The target is a NUDIX hydrolase from Chloroflexota, or possibly one domain of it. The site is a surface of β-strands and adjoining loops, and the binder is a 122-residue nanobody.

Target sequence: MNKAVLFWLWKVLPLPKFVRAAMVWIGNPKFLVSVDALIFNAENACLLFNHPYRQDYTWGLPGGYLKRGEHPQSAIQREVFEESGLEIQVIKLLDTTMSEKHRRITLIYLAEIVGEVKFTPSVEVSEFGFFPADHLPDLFPNQKALIQKYSRQP

Starting nanobody: QVQLQESGGGLVQAGGSLRLSCAASGNIIGNSVNGWYRQAPGKEREFVASIGRYGGEYYADSVKGRFTISRDNAKNTVYLQMNSLKPEDTAVYYCAVGHLYRIGGGPYEYYWGQGTQVTVSS

Predicted complex (target, then binder):
């Protein structure tokens, strides 16, 4: 059966909605979606978390993956709170990045800490720090580039 | 060295108003004054209000709707307008600047003023 016949059948067959949804799901690529936060203090230093059990880079941007049904803004607020006890307010979506290697889209949010900065260590995050863009620890190059790109914005 | 100077405290009757001011001086801190805290005798210090880098205003539930925070960046000053004061608002009010970074990680540090007494009589 050639492609022209398949497209015609798709158009004219009265398929149930769940069948059409399944065919769209199967026929399209899947990506992981993650969220990262850029949080700058008043001196434009960027908030980083230390994950001592990571093999590549222990320092990195706060972030994580979406849960099922979760809005990305809620995801980043949840991830930061779970990892550190910090409450944040999302200001805006600054950027998106794509990792073809990992088939991952990352949403980069500008955010700020609500109220007092009270760090509570978690299993995953042992410490945090604010780092100026010219004194960053070893980071994934894409995260370093993001910090350098946005650290100079008002 | 950051220096913080609170003013505007005093004695007021319930239902009254006061306006607190916090002026910051010293190295690099003008837009770093970011909040008000209070401590009643025998209690832990608690958050009252803060104003974010991007203009967001954040309040403790106990003061929301009665207190208003504002900032004058040109004067490096943060204000707390306190309306409809209650006896439970009696406390020493502190302004705070969060210490803004430590290279290599570590605890986030705060600088505190000496505080200004607010007393609300019934």
């Amino acid at each position: 059966m050639n492609k022209a016949v398949l497209f015609w059948l798709w158009k004219v067959l009265p398929l149930p909605k769940f069948v059409r949804a399944a065919m769209v799901w199967i026929g399209n690529p899947k990506f992981l979606v993650s969220v990262d936060a850029l949080i700058f203090n008043a001196e434009n230093a960027c908030l980083l978390f230390n994950h001592p059990y990571r093999q590549d880079y222990t320092w990195g941007l706060p972030g994580g993956y979406l849960k099922r049904g979760e809005h990305p803004q809620s995801a980043i607020q949840r991830e930061v709170f779970e990892e550190s006890g910090l409450e944040i307010q999302v200001i805006k979506l600054l950027d998106t990045t794509m990792s073809e290697k990992h088939r991952r889209i990352t949403l980069i949010y500008l955010a700020e800490i609500v109220g007092e900065v009270k760090f509570t260590p978690s299993v995953e995050v042992s410490e945090f720090g604010f780092f100026p863009a010219d004194h960053l620890p070893d980071l994934f190059p894409n995260q370093k580039a993001l910090i350098q790109k946005y650290s100079r914005q008002p | 060295q950051v220096q913080l100077q609170e003013s505007g405290g005093g004695l007021v009757q319930a239902g009254g108003s006061l306006r607190l001011s916090c002026a910051a001086s010293g190295n690099i801190i003008g837009n770093s004054v970011n909040g008000w805290y209070r401590q009643a005798p025998g209690k832990e210090r608690e958050f009252v209000a803060s104003i974010g880098r991007y203009g967001g205003e954040y309040y403790a539930d106990s003061v929301k709707g009665r207190f208003t925070i504002s900032r004058d960046n040109a004067k490096n000053t943060v204000y707390l307008q306190m309306n409809s004061l209650k006896p439970e608002d009696t406390a020493v009010y502190y302004c705070a600047v969060g210490h803004l970074y430590r290279i290599g990680g570590g605890p986030y540090e705060y600088y505190w003023g000496q505080g200004t007494q607010v007393t609300v009589s019934s």

Numbering runs sequentially along each chain, without an antibody scheme. All the structures and binding outcomes here are computational estimates, and none has been measured. Each candidate is made from the best design so far, the parent, and judged against it.

Would you keep the G52A/G56Y candidate or drop it?

Prediction: Drop it; modelled binding suffers. Both CDR2 glycines lie at the edge of contact with target E112, and with side chains added the nanobody cannot be placed reliably. Crowding or a strained loop could be responsible, at either position.

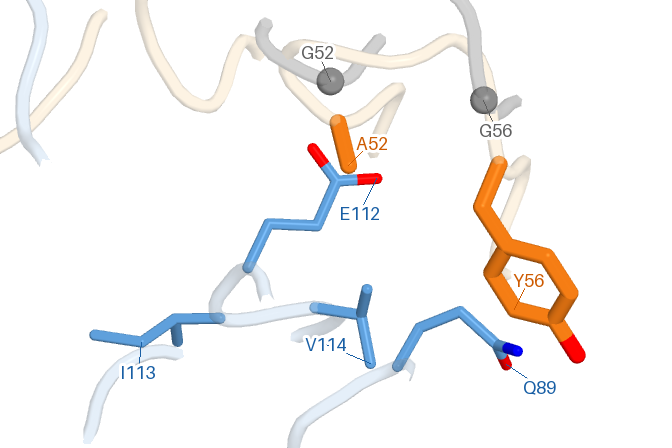
G56Y and G52A near target Q89, E112, I113 and V114, with old side chains in gray, new ones in orange and target residues in blue. The close-ups each come from a single predicted structure, whose polar contacts are dashed; only those that persist from model to model count as bonds in the text.

Does N31R/R53I retain, exceed or fall short of the parent's binding?

Prediction: It exceeds it. In CDR2, R53 hydrogen-bonds to target N44 and the backbone of N41. Isoleucine gives up those bonds and rests against target A42, keeping the backbone hydrogen bond to E112. In CDR1, N31 grazes target A42, while R31 also reaches toward E43. A nonpolar neighbour for alanine and a positive charge near glutamate could each help. Both substitutions are carried forward.

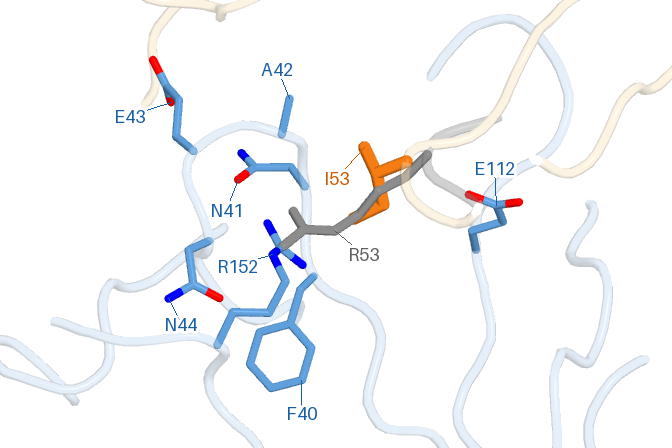
R53I beside target N41, A42, N44 and E112.

Would Y54V/G104H be a step backward for this binder?

Prediction: Yes, computed binding worsens sharply. Binder Y54 lies against target I91, L110 and E112, while G104 in CDR3 only brushes target F131. The candidate has no dependable placement. Valine probably cannot cover the surface that tyrosine does, though the histidine may also cost something.

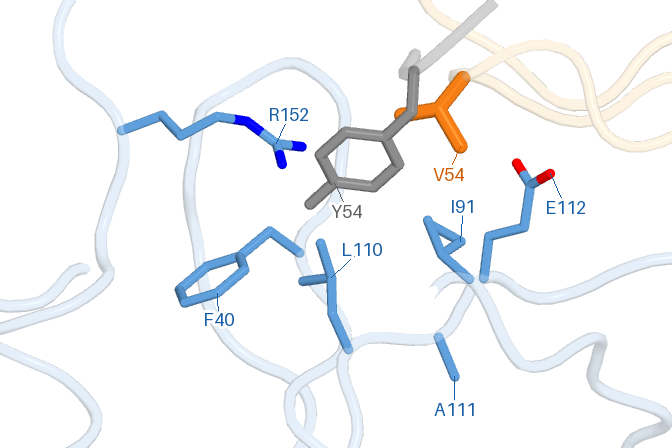
Y54V beside target I91, L110 and E112.

Does R102L/G105F enhance binding to the target?

Prediction: No, it reduces it. In CDR3, leucine at 102 stays as marginal to target F130 as arginine is. Phenylalanine at 105 turns glycine's glancing approach to target W59 and E127 into real packing. The contacts do not explain the loss, but they show that added packing need not mean a better design.

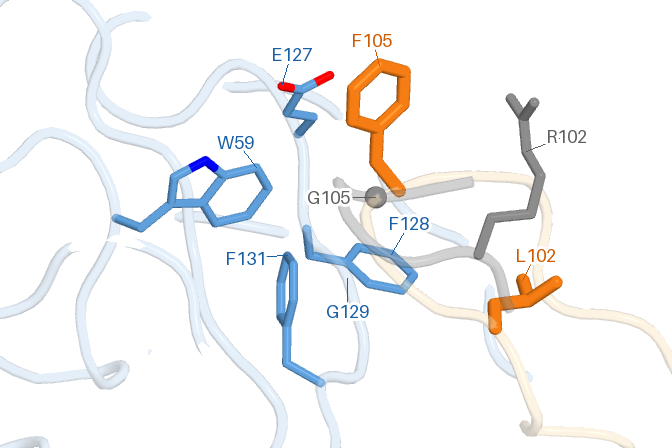
G105F and R102L with target W59, E127, F128 and F131.

Would you expect Y58I/Y108N to help this binder engage the target?

Prediction: No, it should hinder engagement severely. Binder Y58 spans target Q89, E112 and V114 and hydrogen-bonds to E112, while Y108 leans on target V117 and F130. Without these rings, no convincing complex emerges. Removing broad contact surfaces from CDR2 and CDR3 together is the likely cause.

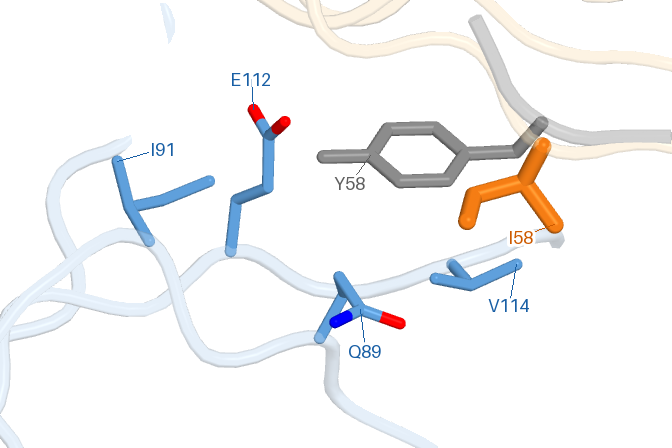
Y58I, laid onto the earlier design's pose, near target Q89, E112 and V114.

Is Y54Q/Y101F deleterious to binding?

Prediction: Yes, strongly deleterious. Binder Y101 has no steady partner on the target, so suspicion falls on Y54, where a flexible, polar glutamine seems a poor match for target I91 and L110. The candidate's position is uncertain, however, and an effect of Y101F on CDR3 remains possible.

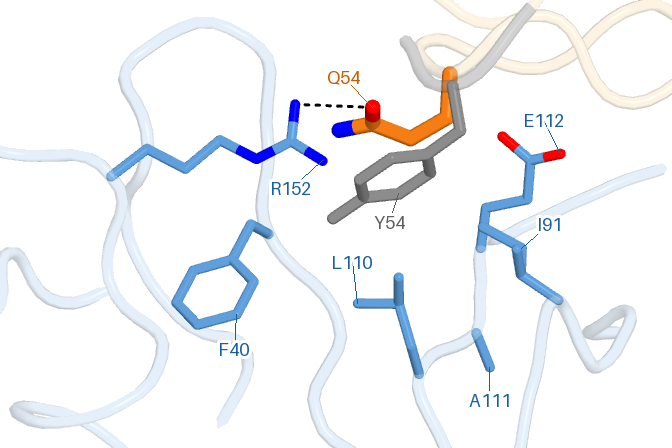
Y54Q beside target I91, L110 and E112.

Would you keep R102V or drop it?

Prediction: Drop it; expected binding suffers. Where arginine only skims target F130, valine forms a backbone-to-backbone hydrogen bond with it. Elsewhere, the binder's framework Y37 loses its hydrogen bond to the backbone of target E116. The local gain may come at the price of a poorer fit across the interface.

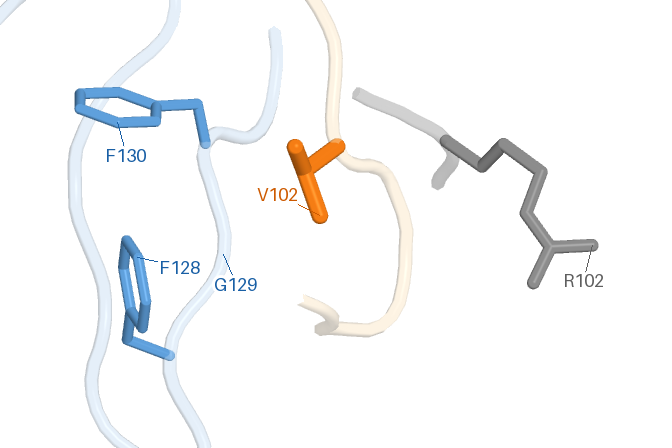
R102V next to target F128, G129 and F130.

Does G30S/Y54G retain, exceed or fall short of the parent's binding?

Prediction: It falls far short. Binder G30 has only a faint contact with target A42 and E43, whereas Y54G removes the entire side chain that covers target I91, L110 and E112. No trustworthy arrangement results. The missing tyrosine is the likelier cause, although the serine is not tested separately.

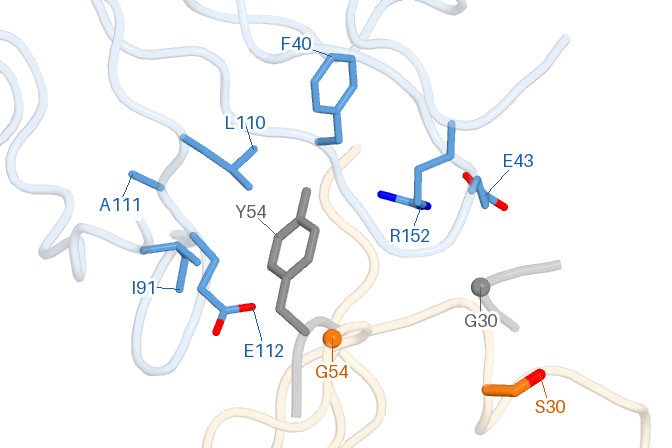
Y54G and G30S, laid onto the earlier design's pose, with target E43, I91, L110 and E112.

Would I103V/Y110R be a step backward?

Prediction: Yes, modelled binding worsens greatly. In CDR3, I103 sits against target P132 and H135. Y110 lies along target E116 and V117 and hydrogen-bonds to the backbone of G115 and V117. Arginine might look attractive near E116, yet the candidate finds no reliable fit. Perhaps charge cannot replace tyrosine's shape and bonding, and shortening I103 may add to the loss.

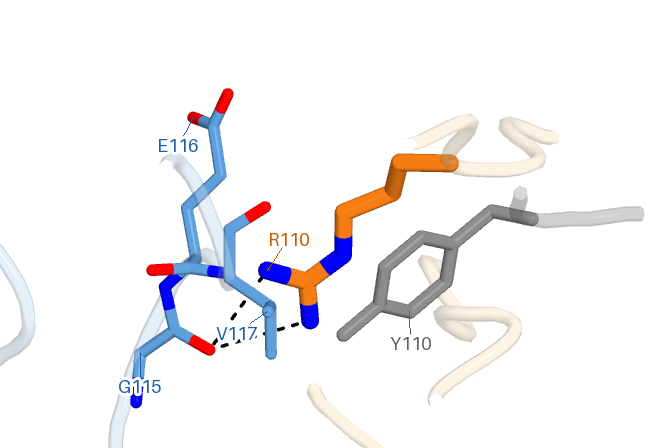
Y110R beside target G115, E116 and V117.

Does E57T enhance binding?

Prediction: No, it reduces it. Neither glutamate nor threonine at this CDR2 position holds a steady contact with the target, so the contacts offer no explanation. An indirect effect on loop shape or charge is possible.

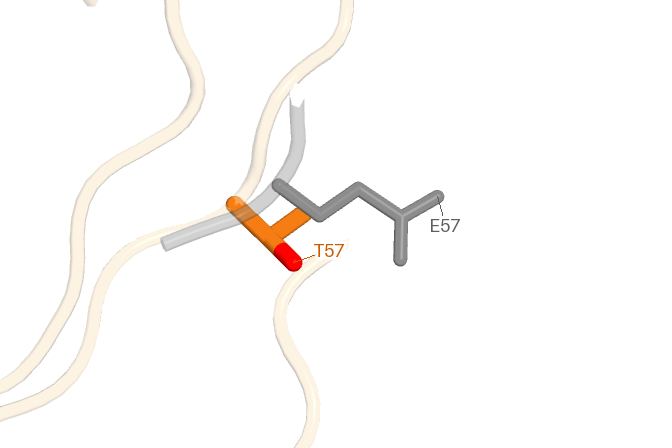
E57T, with no target residue close enough to be drawn.

Would you expect Y54F to help the binder engage?

Prediction: No, it should hinder engagement badly. Phenylalanine keeps the ring that meets target I91, L110 and E112 and lacks only the hydroxyl, yet the complex can no longer be modelled with confidence. An aromatic ring alone is apparently insufficient. Why the hydroxyl matters is unclear, since the parent shows no hydrogen bond from it to the target.

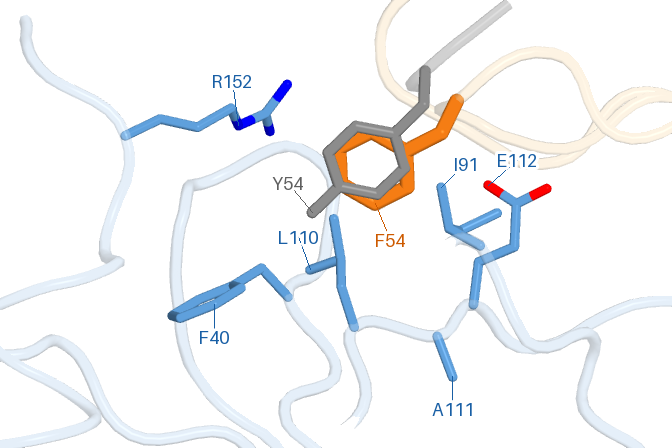
Y54F beside target I91, L110 and E112.

Is Y58I/Y101W deleterious to binding?

Prediction: Yes, severely so. Isoleucine cannot reproduce the side-chain hydrogen bond from binder Y58 to target E112 and may cover less of Q89 and V114. Tryptophan adds bulk at 101, which has no stable target contact in the parent. This is another candidate with Y58I that lacks a credible placement, which implicates that substitution without isolating it.

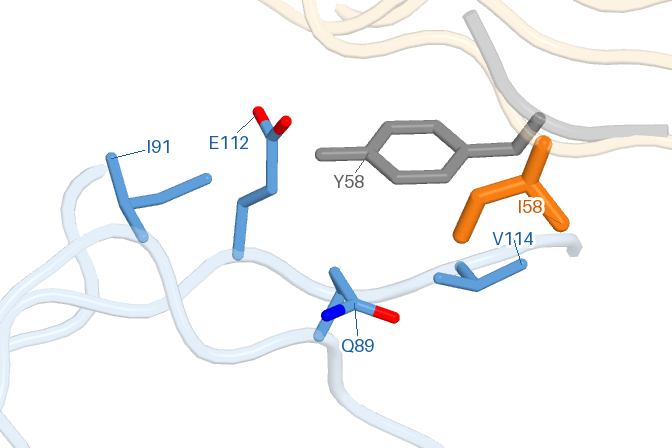
Y58I, laid onto the earlier design's pose, with target Q89, I91, E112 and V114.

Would you keep G98V or drop it?

Prediction: Keep it; computed binding improves greatly. Glycine at this CDR3 position makes no lasting contact, but valine meets target V117, and the nanobody shifts on the site. Binder V33 now also presses on V117, framework F47 reaches target E116, and R31 forms a salt bridge with target E43.

In exchange, binder Y37 loses its hydrogen bond to the backbone of target E116, Y54 leaves target L110, and Y58 leaves target Q89. Enclosing V117 in nonpolar side chains, together with the new charge pair, plausibly outweighs these losses. This candidate becomes the parent.

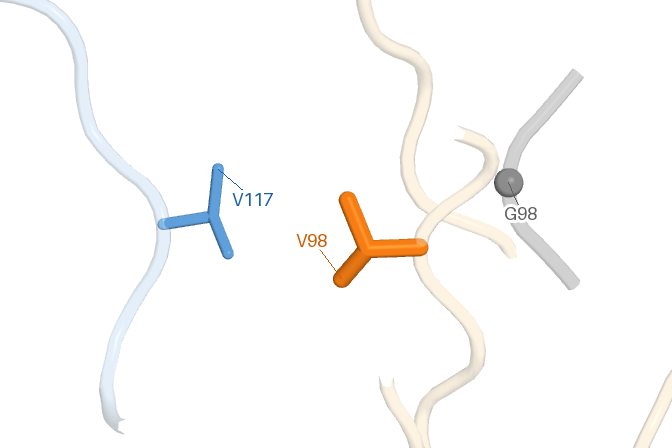
G98V beside target V117.

Does V33L retain, exceed or fall short of the parent's binding?

Prediction: It roughly retains it. The longer CDR1 side chain trades target V117 for I113 and V114. Binder I103 gains packing against target P132, while S50 loses its packing against target G115. These exchanges seem to cancel, and the parent keeps V33.

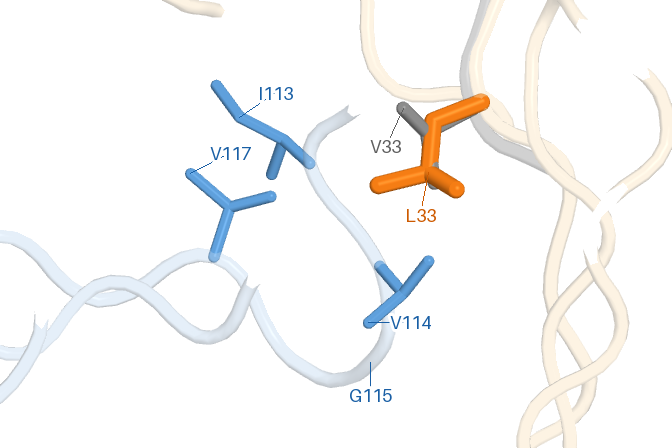
V33L among target I113, V114, G115 and V117.

Would G56I be a step backward?

Prediction: No, more like standing still. Isoleucine preserves glycine's backbone hydrogen bond to target E112 and settles against Q89, E112 and V114. Binder G55 gains a backbone bond to E112 and Y58 regains Q89, but binder E57 loses its backbone bond to Q89. Position 56 thus has room for a side chain in this parent, with no clear predicted benefit. Glycine stays.

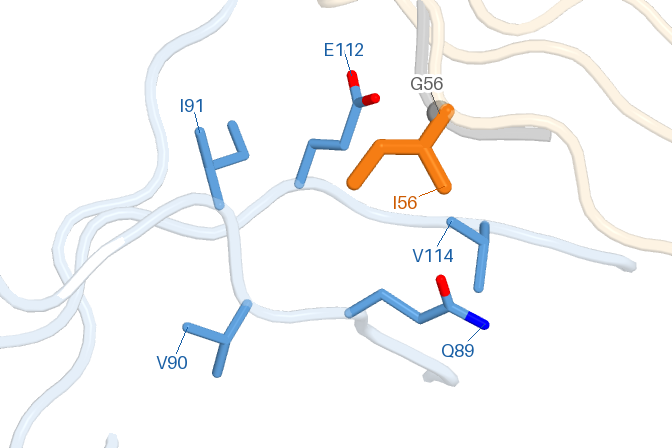
G56I near target Q89, E112 and V114.

Does V98L/Y101F enhance binding?

Prediction: No, it reduces it sharply. Leucine still contacts target V117, but binder V33 no longer does. Binder E57 loses its backbone bond to target Q89, and P107 comes away from target F128. At 101, light contact with target N41 and F130 dwindles to N41 alone. The larger leucine may prop the surfaces apart, though the lost hydroxyl at 101 could share the blame.

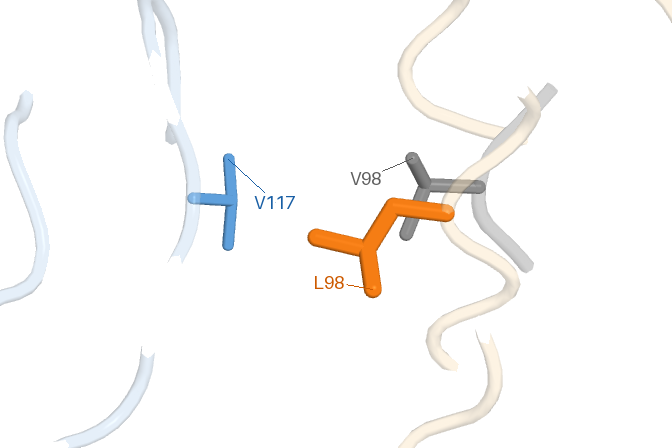
V98L beside target V117.

Would you expect G52T/Y58I to help the binder engage?

Prediction: No, it should hinder engagement greatly. In this parent, binder G52 lies just within reach of target E112 and I113, and Y58 rests on target V114 and G115. The candidate has no well-defined position. Threonine may crowd the strand, isoleucine may fail to replace the ring, or both.

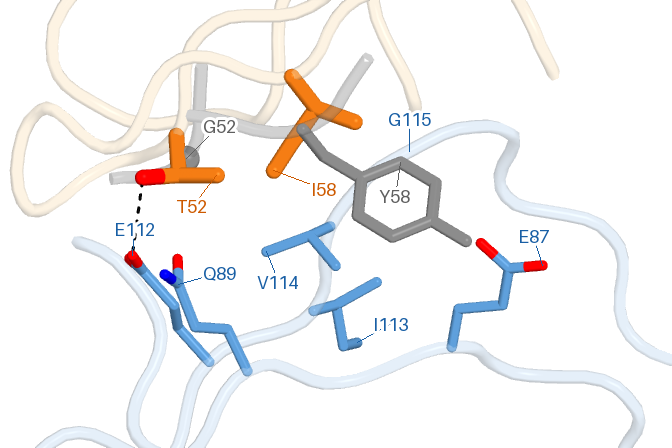
Y58I and G52T near target E112, I113, V114 and G115.

The best design overall is N31R/R53I/G98V. It is predicted to bind far better than the starting nanobody, with moderate confidence in the modelled interface.

Final sequence: QVQLQESGGGLVQAGGSLRLSCAASGNIIGRSVNGWYRQAPGKEREFVASIGIYGGEYYADSVKGRFTISRDNAKNTVYLQMNSLKPEDTAVYYCAVVHLYRIGGGPYEYYWGQGTQVTVSS

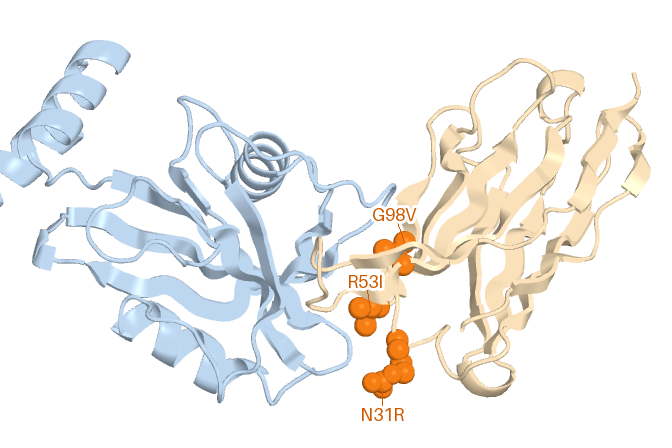
The whole final complex, with the target in pale blue, the binder in pale orange and the side chains that differ from the start as orange spheres.

What, then, does this target want from a binder? The predictions favor nonpolar cover for target V117, supplied by binder V33, V98, Y108 and Y110. Valine at 98 is the only substitution shown to help on its own, while 33 accepts valine or leucine. Around them, binder S50, Y110 and Y108 hydrogen-bond to the target backbone at G115, V117 and F119, respectively. Framework Y37 and F47 lie against the same loop, and binder L100 covers target I113 and F130.

Along the strand bearing target E112, the predictions favor backbone hydrogen bonds from CDR2, tyrosine specifically at binder 54, and probably tyrosine at 58 and glycine at 52. Near target N41 to E43, they favor the pairing of nonpolar I53 with positively charged R31.

They argue against replacing Y54, even with phenylalanine, and against E57T and R102V, although both sit at positions that seem peripheral when tested. Candidates that remove the ring at 58, 108 or 110, add a side chain at 52 or put leucine at 98 also fare worse, but those cautions rest on paired substitutions and are less certain.